# Designing an antibody Fv against a DUF6881 protein

The target is a DUF6881 domain-containing protein from Bacillota, possibly one domain of it: MKEYIKLFWNHKLDKEPKVILYEVDVDNERLVSRAIDVYFDRSTNNVENFYAEVLEIAPIPKVEELNKGIWGTEIRACLIDKEEFDKTWINLIYDGTMM

Starting Fv, with heavy (H:) and light (L:) chains each numbered sequentially: VH: QVQLVQSGAEVKKPGASVKVSCETSGYTFDNGGVSWVRQAPGHGLEWMGWIRPLKGHANYAQKLQGRVTMTTDTSTSTAYMELRSLRSDDTAVYYCARRDSKSRRKEYWGQGTLVTVSS VL: DIQMTQSPSSVSASVGDRVTITCRASQGIYKNLAWFQHKPGKAPKLLIYAASKLQSGVPSRFSGSGSGTDFTLTISSLQPEDFATYYCQQFFLRTLTFGQGTRLEIK

Backbone model:
């Protein structure tokens, strides 16, 4: 079962993503299967095998936990559907909210 | 089967630059990032940054921001780390590292590259 | 950057001892913490990921606990091959930091 999360990251670092879209494998410890990094200019970076790019494997919390600040108050999140994720994956540019 | 092979040891003078290479084999280069870590003599591991090959997006440790550049060449499956304005306390063994996308539980490290900065 | 502080800086112990090493993050990092073992002349070896999950091939005498800012690595019965330097590492929102290390020495 997959869950799709849009994460809004409030920061001022111009080389870090502003929005992150996660495809979460709920049946596999909530580990990320795909991710889309969205930058301030709305360009995107598609990431398959998310954990191959990092030295650490960690599960993605549920949206309600994220909104309660488990990753800090600079983070907000909402659920999205697979269609929105796949559209962004294909288009290489993000047309959603940036908050 | 995955191998990370780094360039050889280097001796540099203060103020110079060094560029260390890390060639990946047995793994799809474009899908994973490369981290760079160093260890000075008598010190612990220090993360320097990482780079995603496809878009060239890099994230650097704040202490090194402005002195370090990480790049990739996808045609040769090679990542590069360049450290500029070298100081004697940049003497260290420099490592590249990646995780195996198939297992998610294996990590791969290069053999290390000794960079010595001396007058 | 998130600072990771390990305690103690070194510990002297005997085979069979229980050893506890702690790691504190300068801000909350949830479960985004790993423990590594590093021996001279070898690449670091991953022991624990996601704060508490044992890496494949790592003996069950190693365990990790914690969430948020405070984390612990425990070796329940020290073996001769466990004398090494141990590092915690965080990876939280595209940042990565090691602790300064804890050297575990034979008594």
């Amino acid at each position: 079962m997959k869950e799709y999360i849009k994460l809004f990251w409030n920061h001022k670092l111009d080389k870090e993503p502003k929005v992150i879209l996660y495809e979460v494998d709920v049946d596999n410890e909530r580990l990320v299967s795909r991710a889309i990094d969205v930058y301030f200019d709305r360009s995107t970076n598609n990431v398959e095998n998310f954990y191959a790019e990092v030295l650490e494997i960690a599960p993605i919390p549920k949206v309600e936990e994220l909104n309660k600040g488990i990753w800090g108050t600079e983070i907000r999140a909402c659920l999205i559907d697979k269609e929105e994720f796949d559209k962004t994956w294909i288009n290489l540019i993000y047309d959603g909210t940036m908050m | 089967q995955v191998q990370l092979v780094q360039s050889g040891a280097e001796v540099k003078k203060p103020g110079a630059s060094v560029k260390v290479s890390c060639e990946t084999s047995g793994y799809t280069f474009d899908n994973g990032g490369v981290s760079w870590v160093r260890q000075a003599p008598g010190h612990g591991l220090e993360w320097m940054g990482w780079i995603r090959p496809l878009k060239g997006h890099a994230n650097y440790a704040q202490k090194l921001q402005g002195r370090v550049t990480m790049t990739t060449d996808t045609s040769t499956s090679t990542a590069y780390m360049e450290l500029r304005s070298l100081r004697s306390d940049d003497t260290a063994v420099y490592y590249c590292a990646r995780r195996d996308s198939k297992s998610r539980r294996k990590e791969y490290w290069g053999q290390g590259t000794l960079v010595t900065v001396s007058s | 950057d998130i600072q990771m502080t390990q305690s103690p800086s070194s510990v002297s112990a005997s085979v069979g001892d229980r050893v506890t090493i702690t790691c504190r993050a300068s801000q909350g990092i949830y479960k985004n913490l790993a423990w590594f073992q590093h021996k001279p002349g070898k690449a670091p070896k991953l022991l624990i990921y996601a704060a508490s999950k044992l890496q494949s091939g790592v003996p069950s005498r190693f365990s990790g606990s914690g969430s948020g800012t405070d984390f612990t690595l425990t070796i329940s019965s020290l073996q001769p091959e466990d004398f090494a330097t141990y590092y915690c590492q965080q990876f939280f929102l595209r940042t990565l930091t090691f602790g300064q290390g804890t050297r575990l020495e034979i008594k």

All structures and binding outcomes here are model predictions rather than measurements.

## The light-chain loops and CDR-H1

Q: Is the variant combining L:Asn32Ser, L:Ala34Leu, L:Leu93Met and L:Arg94Ile predicted to show enhanced affinity over the starting design?

A: No, diminished, and it cannot be placed reliably on the target. Originally, L:Asn32 packs against target Ala58, L:Ala34 grazes Glu56, and L:Leu93 meets Trp9, Trp71 and Ile75. L:Arg94 touches target Phe50 and forms a salt bridge with Asp37, which isoleucine cannot do. No single edit can be blamed, and the starting design remains the current lead.

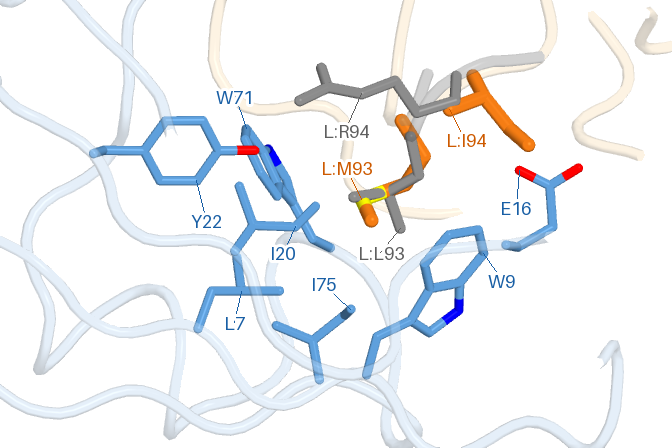
L:Leu93Met and L:Arg94Ile near target Trp9, Trp71 and Ile75, with old side chains gray, new ones orange and target residues blue. Here and below, any dashes link polar atoms that lie close in one sampled model; the discussion ignores those that don't recur across predictions.

Q: What happens to predicted binding if we go with H:Gly33Ala?

A: It improves, and this variant becomes the current lead. In CDR-H1, glycine only brushes Ala52 and Glu53 of a target helix. Alanine makes a backbone-to-backbone hydrogen bond with Ala52 and packs against Glu53 and Leu55, so its methyl group plausibly fills a gap and steadies the loop. L:Arg94 also gains target Trp9, while H:Ser35 loses Leu55 and H:Trp50 loses Glu53 and Val54.

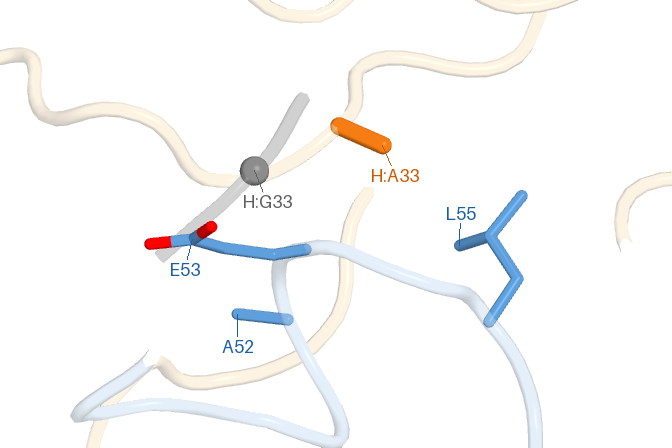
H:Gly33Ala beside target Ala52, Glu53 and Leu55.

Q: Is the L:Phe92Leu variant expected to bind less well than the current lead?

A: No, it is predicted to bind better, and the edit is kept. Both side chains rest against target Trp71 from CDR-L3. L:Phe91 picks up target Ala58, while H:Arg99 loses Tyr51. The smaller leucine may let the loop settle more closely, though the contacts offer only a partial explanation.

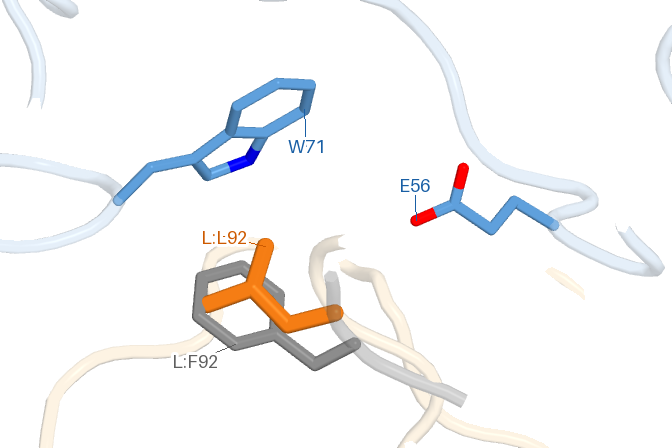
L:Phe92Leu beside target Glu56 and Trp71.

Q: Does the L:Phe91Tyr variant show enhanced predicted affinity over the current lead?

A: No, greatly diminished, so the edit is set aside. In CDR-L3, either ring packs against target Glu56, Ile57 and Ala58, and tyrosine adds a hydrogen bond to the Ile57 backbone. These contacts do not explain the drop, but they show that an extra hydrogen bond is no guarantee of improvement.

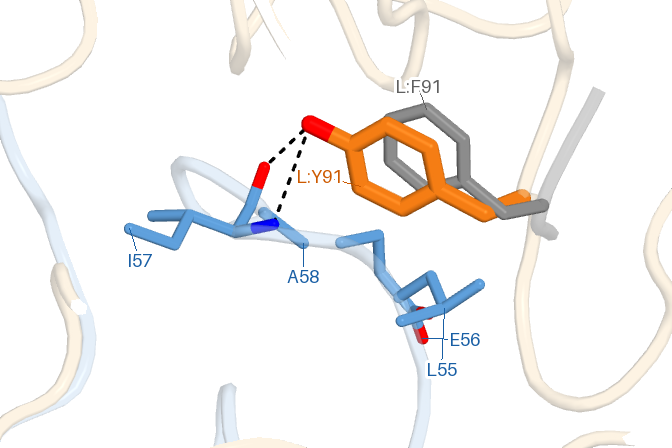
L:Phe91Tyr beside the target loop from Leu55 to Ala58.

Q: What does the model expect of binding with L:Leu93Gly?

A: It gets much weaker, and no dependable bound structure emerges. Leucine reaches from CDR-L3 into a hydrophobic patch formed by target Trp9, Trp71 and Ile75. Glycine probably leaves that patch unfilled and loosens the loop. Leucine stays.

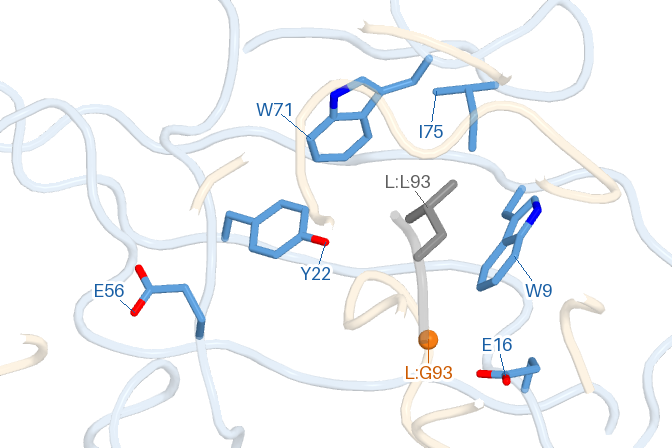
L:Leu93Gly near target Trp9, Trp71 and Ile75.

Q: Is the L:Leu93Ile variant predicted to bind less well than the current lead?

A: Yes, far less well, and leucine again stays. Isoleucine retains target Trp71 and Ile75 but misses Trp9, and H:Ala33 loses Leu55. Since isoleucine has the same size as leucine but branches nearer the backbone, this patch appears to select for shape as well as hydrophobicity.

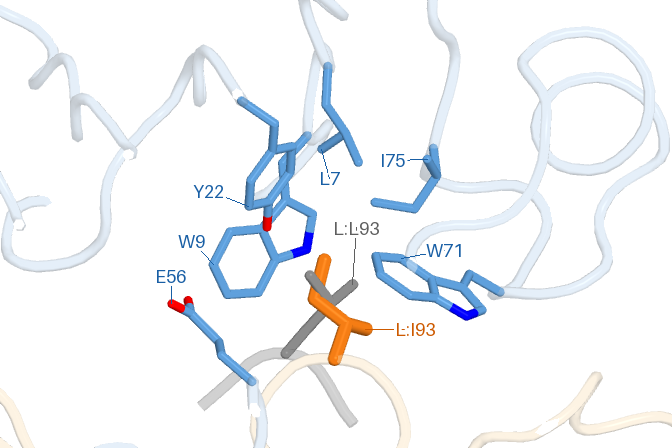
L:Leu93Ile near target Trp9, Trp71 and Ile75.

## CDR-H3 and the surroundings of target Ile57

Q: Does the H:Arg104Pro variant show enhanced computed affinity over the current lead?

A: No, comparable, so the current lead stands. Arginine in CDR-H3 lies against target Tyr51 and Ile57. Proline keeps only Tyr51, while L:Asn32 gains Trp71. Neither arginine's charge nor its reach seems essential.

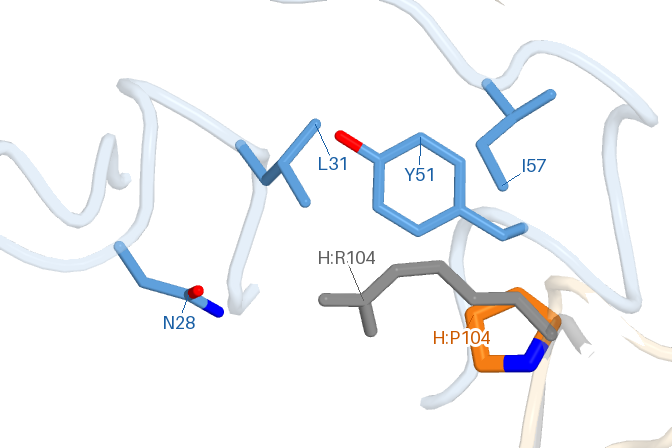
H:Arg104Pro beside target Tyr51 and Ile57.

Q: What happens to modelled binding with H:Asn59Ile, L:Tyr49Asn, L:Phe91Val and L:Leu92Arg together?

A: It gets weaker, and none of the edits is kept. H:Ile59 trades a hydrogen bond to target Glu16 for packing. L:Asn49 only skims Ile57, which tyrosine packed against, and L:Val91 gives up Ile57 and Ala58 and hardly reaches Glu56.

L:Arg92 retains target Trp71, adding a hydrogen bond to its backbone and a salt bridge with Glu74. Elsewhere, H:Arg104 gains target Leu31 and L:Asn32 gains Trp71, while L:Lys31 loses Pro59. The lost aromatic packing may outweigh the gains, but this variant cannot separate the effects.

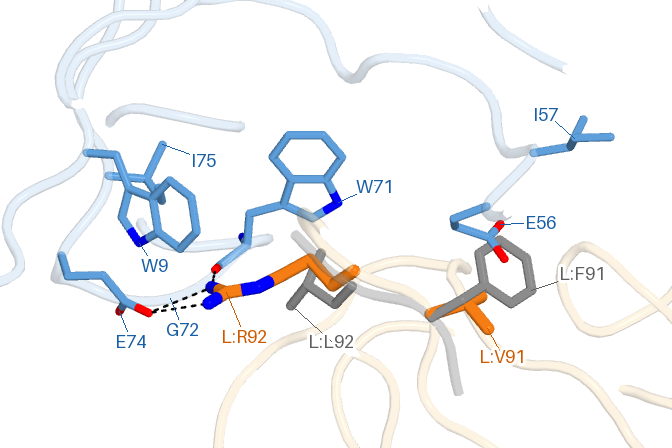
L:Phe91Val and L:Leu92Arg near target Glu56, Ile57, Trp71 and Glu74.

Q: Is the H:Arg104Tyr variant expected to bind less well than the current lead?

A: No, about as well in the model, and the current lead is unchanged. Tyrosine covers target Tyr51 and Ile57 as arginine does, though H:Trp50 loses Leu55 and L:Phe91 loses Ala58. With three such different residues performing alike, this position looks permissive.

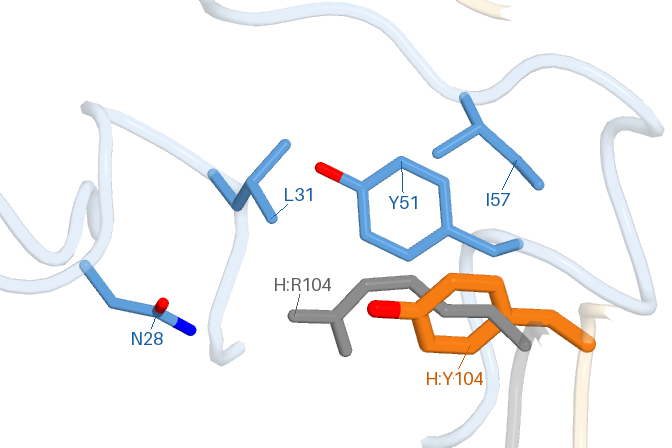
H:Arg104Tyr beside target Tyr51 and Ile57.

## CDR-L1 and the target's prolines

Q: Does the L:Tyr30Arg variant show enhanced predicted affinity over the current lead?

A: No, sharply diminished, and its position on the target is uncertain. Tyrosine lies against target Pro59, Pro61 and Ile70. Aromatic rings stack well on prolines, and a flexible, charged arginine is probably a poor substitute on this nonpolar surface. The edit is dropped.

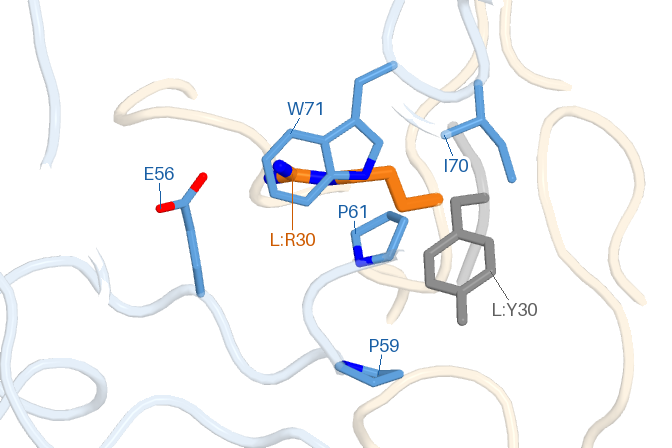
L:Tyr30Arg, overlaid on the earlier design's pose, near target Pro59, Pro61 and Ile70.

Q: What happens to predicted binding if we go with L:Tyr30Lys?

A: It gets much weaker, again without a trustworthy placement. Lysine has a hydrocarbon stem but no flat face to lay against target Pro59, Pro61 and Ile70, and its charged tip is costly to bury. Either could account for the loss. Tyrosine remains.

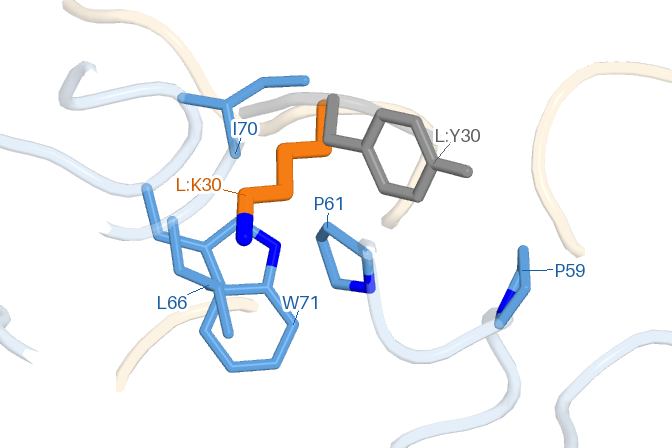
L:Tyr30Lys, overlaid on the earlier design's pose, near target Pro59, Pro61 and Ile70.

Q: Is the L:Tyr30Met variant computed to bind less well than the current lead?

A: Yes, far less well, with no reliable complex, so tyrosine is retained. Methionine is neutral and hydrophobic, so unwanted charge cannot explain all the losses here. They share the removal of tyrosine's broad, rigid ring, which the target's prolines seem to need.

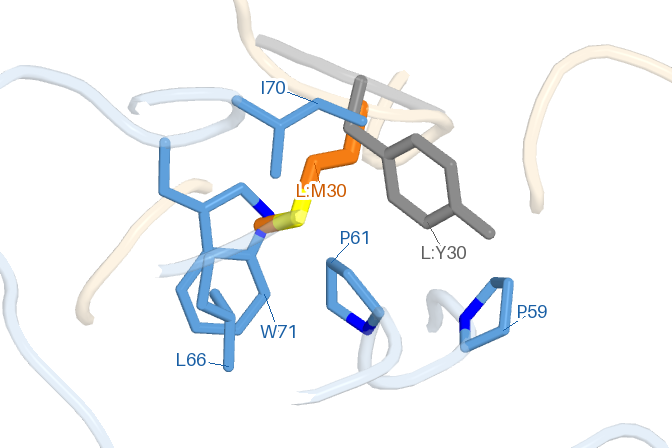
L:Tyr30Met, overlaid on the earlier design's pose, near target Pro59, Pro61 and Ile70.

## CDR-H2 and neighboring loops

Q: Is the H:Arg52Ile variant predicted to show enhanced affinity over the current lead?

A: No, diminished, and arginine stays. It hydrogen-bonds to the backbone of target Glu53, whereas isoleucine makes only glancing contact with Glu53 and Asn45. H:Asn31 also loses its hydrogen bond to Glu53, and H:Ala33 and H:Trp50 lose Leu55, although H:Ser35 regains it. The long, polar arginine may help seat the nearby loops.

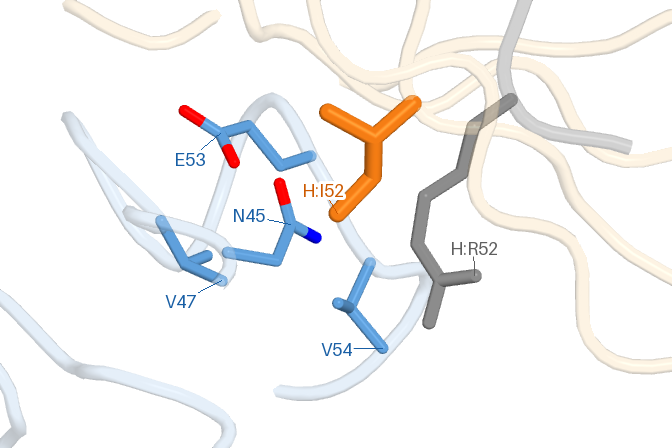
H:Arg52Ile near target Asn45 and Glu53.

Q: What does the model expect of binding with H:Arg52Tyr, L:Gly28Tyr, L:Tyr30Ser and L:Leu92Phe together?

A: It gets much weaker, the bound arrangement is unresolved, and the current lead stands. The edits replace the arginine bonded to target Glu53, add bulk where glycine grazes Ile70 and Trp71, remove the ring on Pro59 and Pro61, and restore phenylalanine beside Trp71. Earlier single edits make H:Arg52, L:Tyr30 and L:Leu92 all plausible sources of the loss, but their shares are unknown.

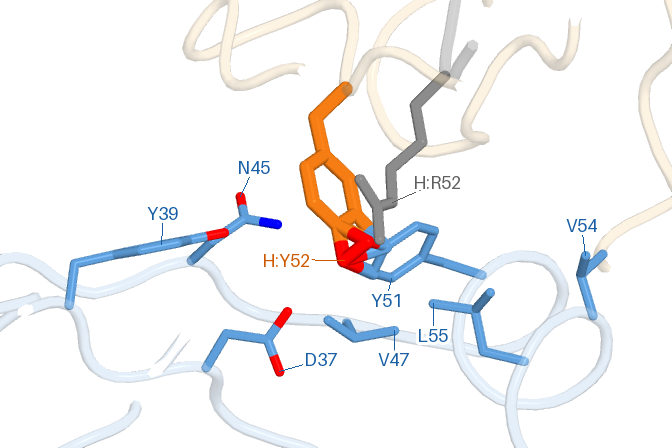
H:Arg52Tyr near target Asp37, Tyr39, Asn45 and Val54.

## Around the target loop from Leu55 to Ala58

Q: Is the variant combining H:Arg104Pro, H:Arg105Asp, L:Phe91Tyr and L:Leu96Met expected to bind less well than the current lead?

A: No, it is predicted to bind better, and all four edits carry forward. L:Met96 packs against target Leu55, where leucine made no lasting contact. L:Tyr91 keeps Glu56 and Ile57, loses Ala58 and hydrogen-bonds to the Ile57 backbone. H:Pro104 only brushes Tyr51 and Ile57, and neither residue at H:105 steadily touches the target.

Alone, L:Phe91Tyr is strongly unfavorable and H:Arg104Pro neutral, so the combination evidently matters. Methionine's new packing or an indirect effect of aspartate may contribute, but neither is tested separately.

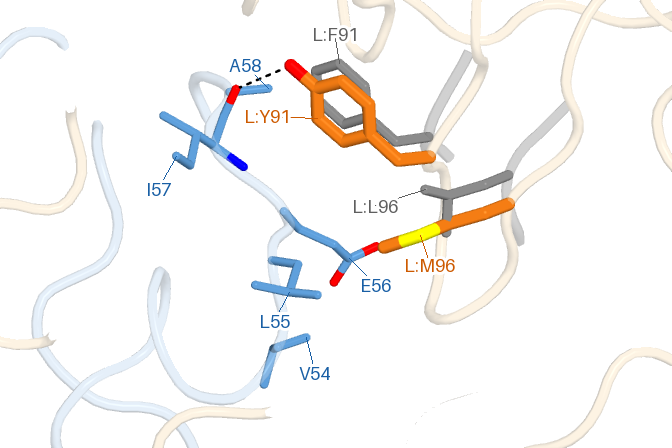
L:Phe91Tyr and L:Leu96Met beside target Leu55, Glu56 and Ile57.

Q: Does the L:Asn32Ile variant show enhanced predicted affinity over the current lead?

A: No, greatly diminished, with no convincing placement, so the edit is discarded. Asparagine in CDR-L1 sits against target Ala58. The branched, nonpolar isoleucine may crowd this spot or disturb the loop, but without a reliable structure the cause stays uncertain.

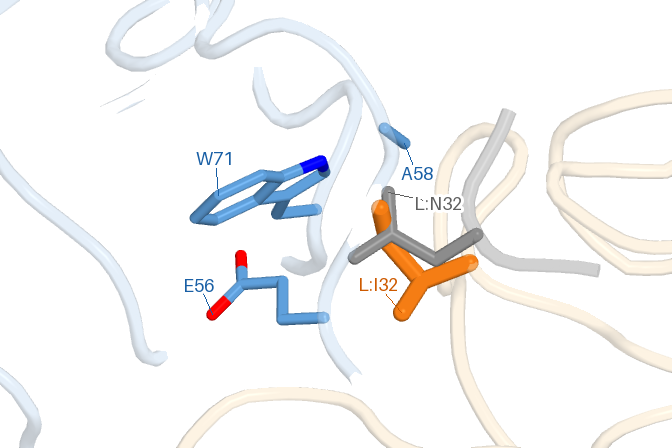
L:Asn32Ile near target Glu56, Ala58 and Trp71.

## What this target wants

The best design overall carries H:Gly33Ala, H:Arg104Pro, H:Arg105Asp, L:Phe91Tyr, L:Phe92Leu and L:Leu96Met. It is predicted to bind far better than the starting design, with a confidently modelled interface.

Final sequence: VH: QVQLVQSGAEVKKPGASVKVSCETSGYTFDNGAVSWVRQAPGHGLEWMGWIRPLKGHANYAQKLQGRVTMTTDTSTSTAYMELRSLRSDDTAVYYCARRDSKSPDKEYWGQGTLVTVSS VL: DIQMTQSPSSVSASVGDRVTITCRASQGIYKNLAWFQHKPGKAPKLLIYAASKLQSGVPSRFSGSGSGTDFTLTISSLQPEDFATYYCQQYLLRTMTFGQGTRLEIK

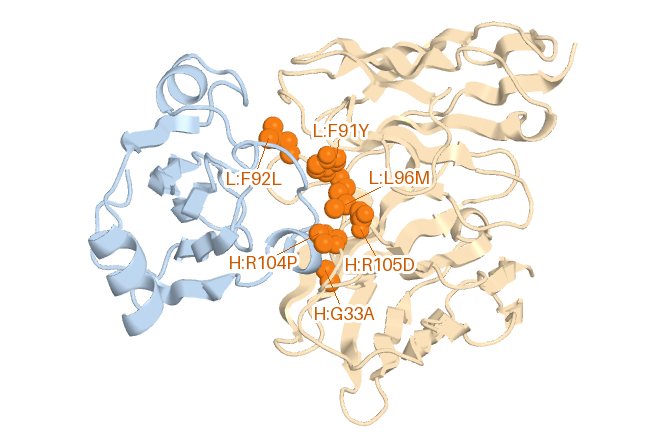
The final complex, with the target pale blue, the binder pale orange and side chains that differ from the start as orange spheres.

On the light chain, the predictions favor closely fitted nonpolar packing: the L:Tyr30 ring on target Pro59, Pro61, Ile70 and Trp71, L:Leu93 on Trp9 and Trp71, and the compact L:Leu92 on Trp71. They also favor keeping the small, polar L:Asn32 beside Ala58. L:Tyr91 against Glu56 and Ile57 is favored only alongside its companion edits, including L:Met96 on Leu55.

On the heavy chain, they favor the small H:Ala33 against target Ala52, Glu53 and Leu55, and the long, polar H:Arg52, which forms a salt bridge with Asp37 in the final model. L:Arg94 likewise pairs with target Asp37 and Glu56, though it is never edited alone. H:104 accepts varied side chains.

The predictions argue against flexible, nonaromatic replacements for L:Tyr30, glycine or isoleucine at L:93, isoleucine at L:32 or H:52, and L:Phe91Tyr on its own.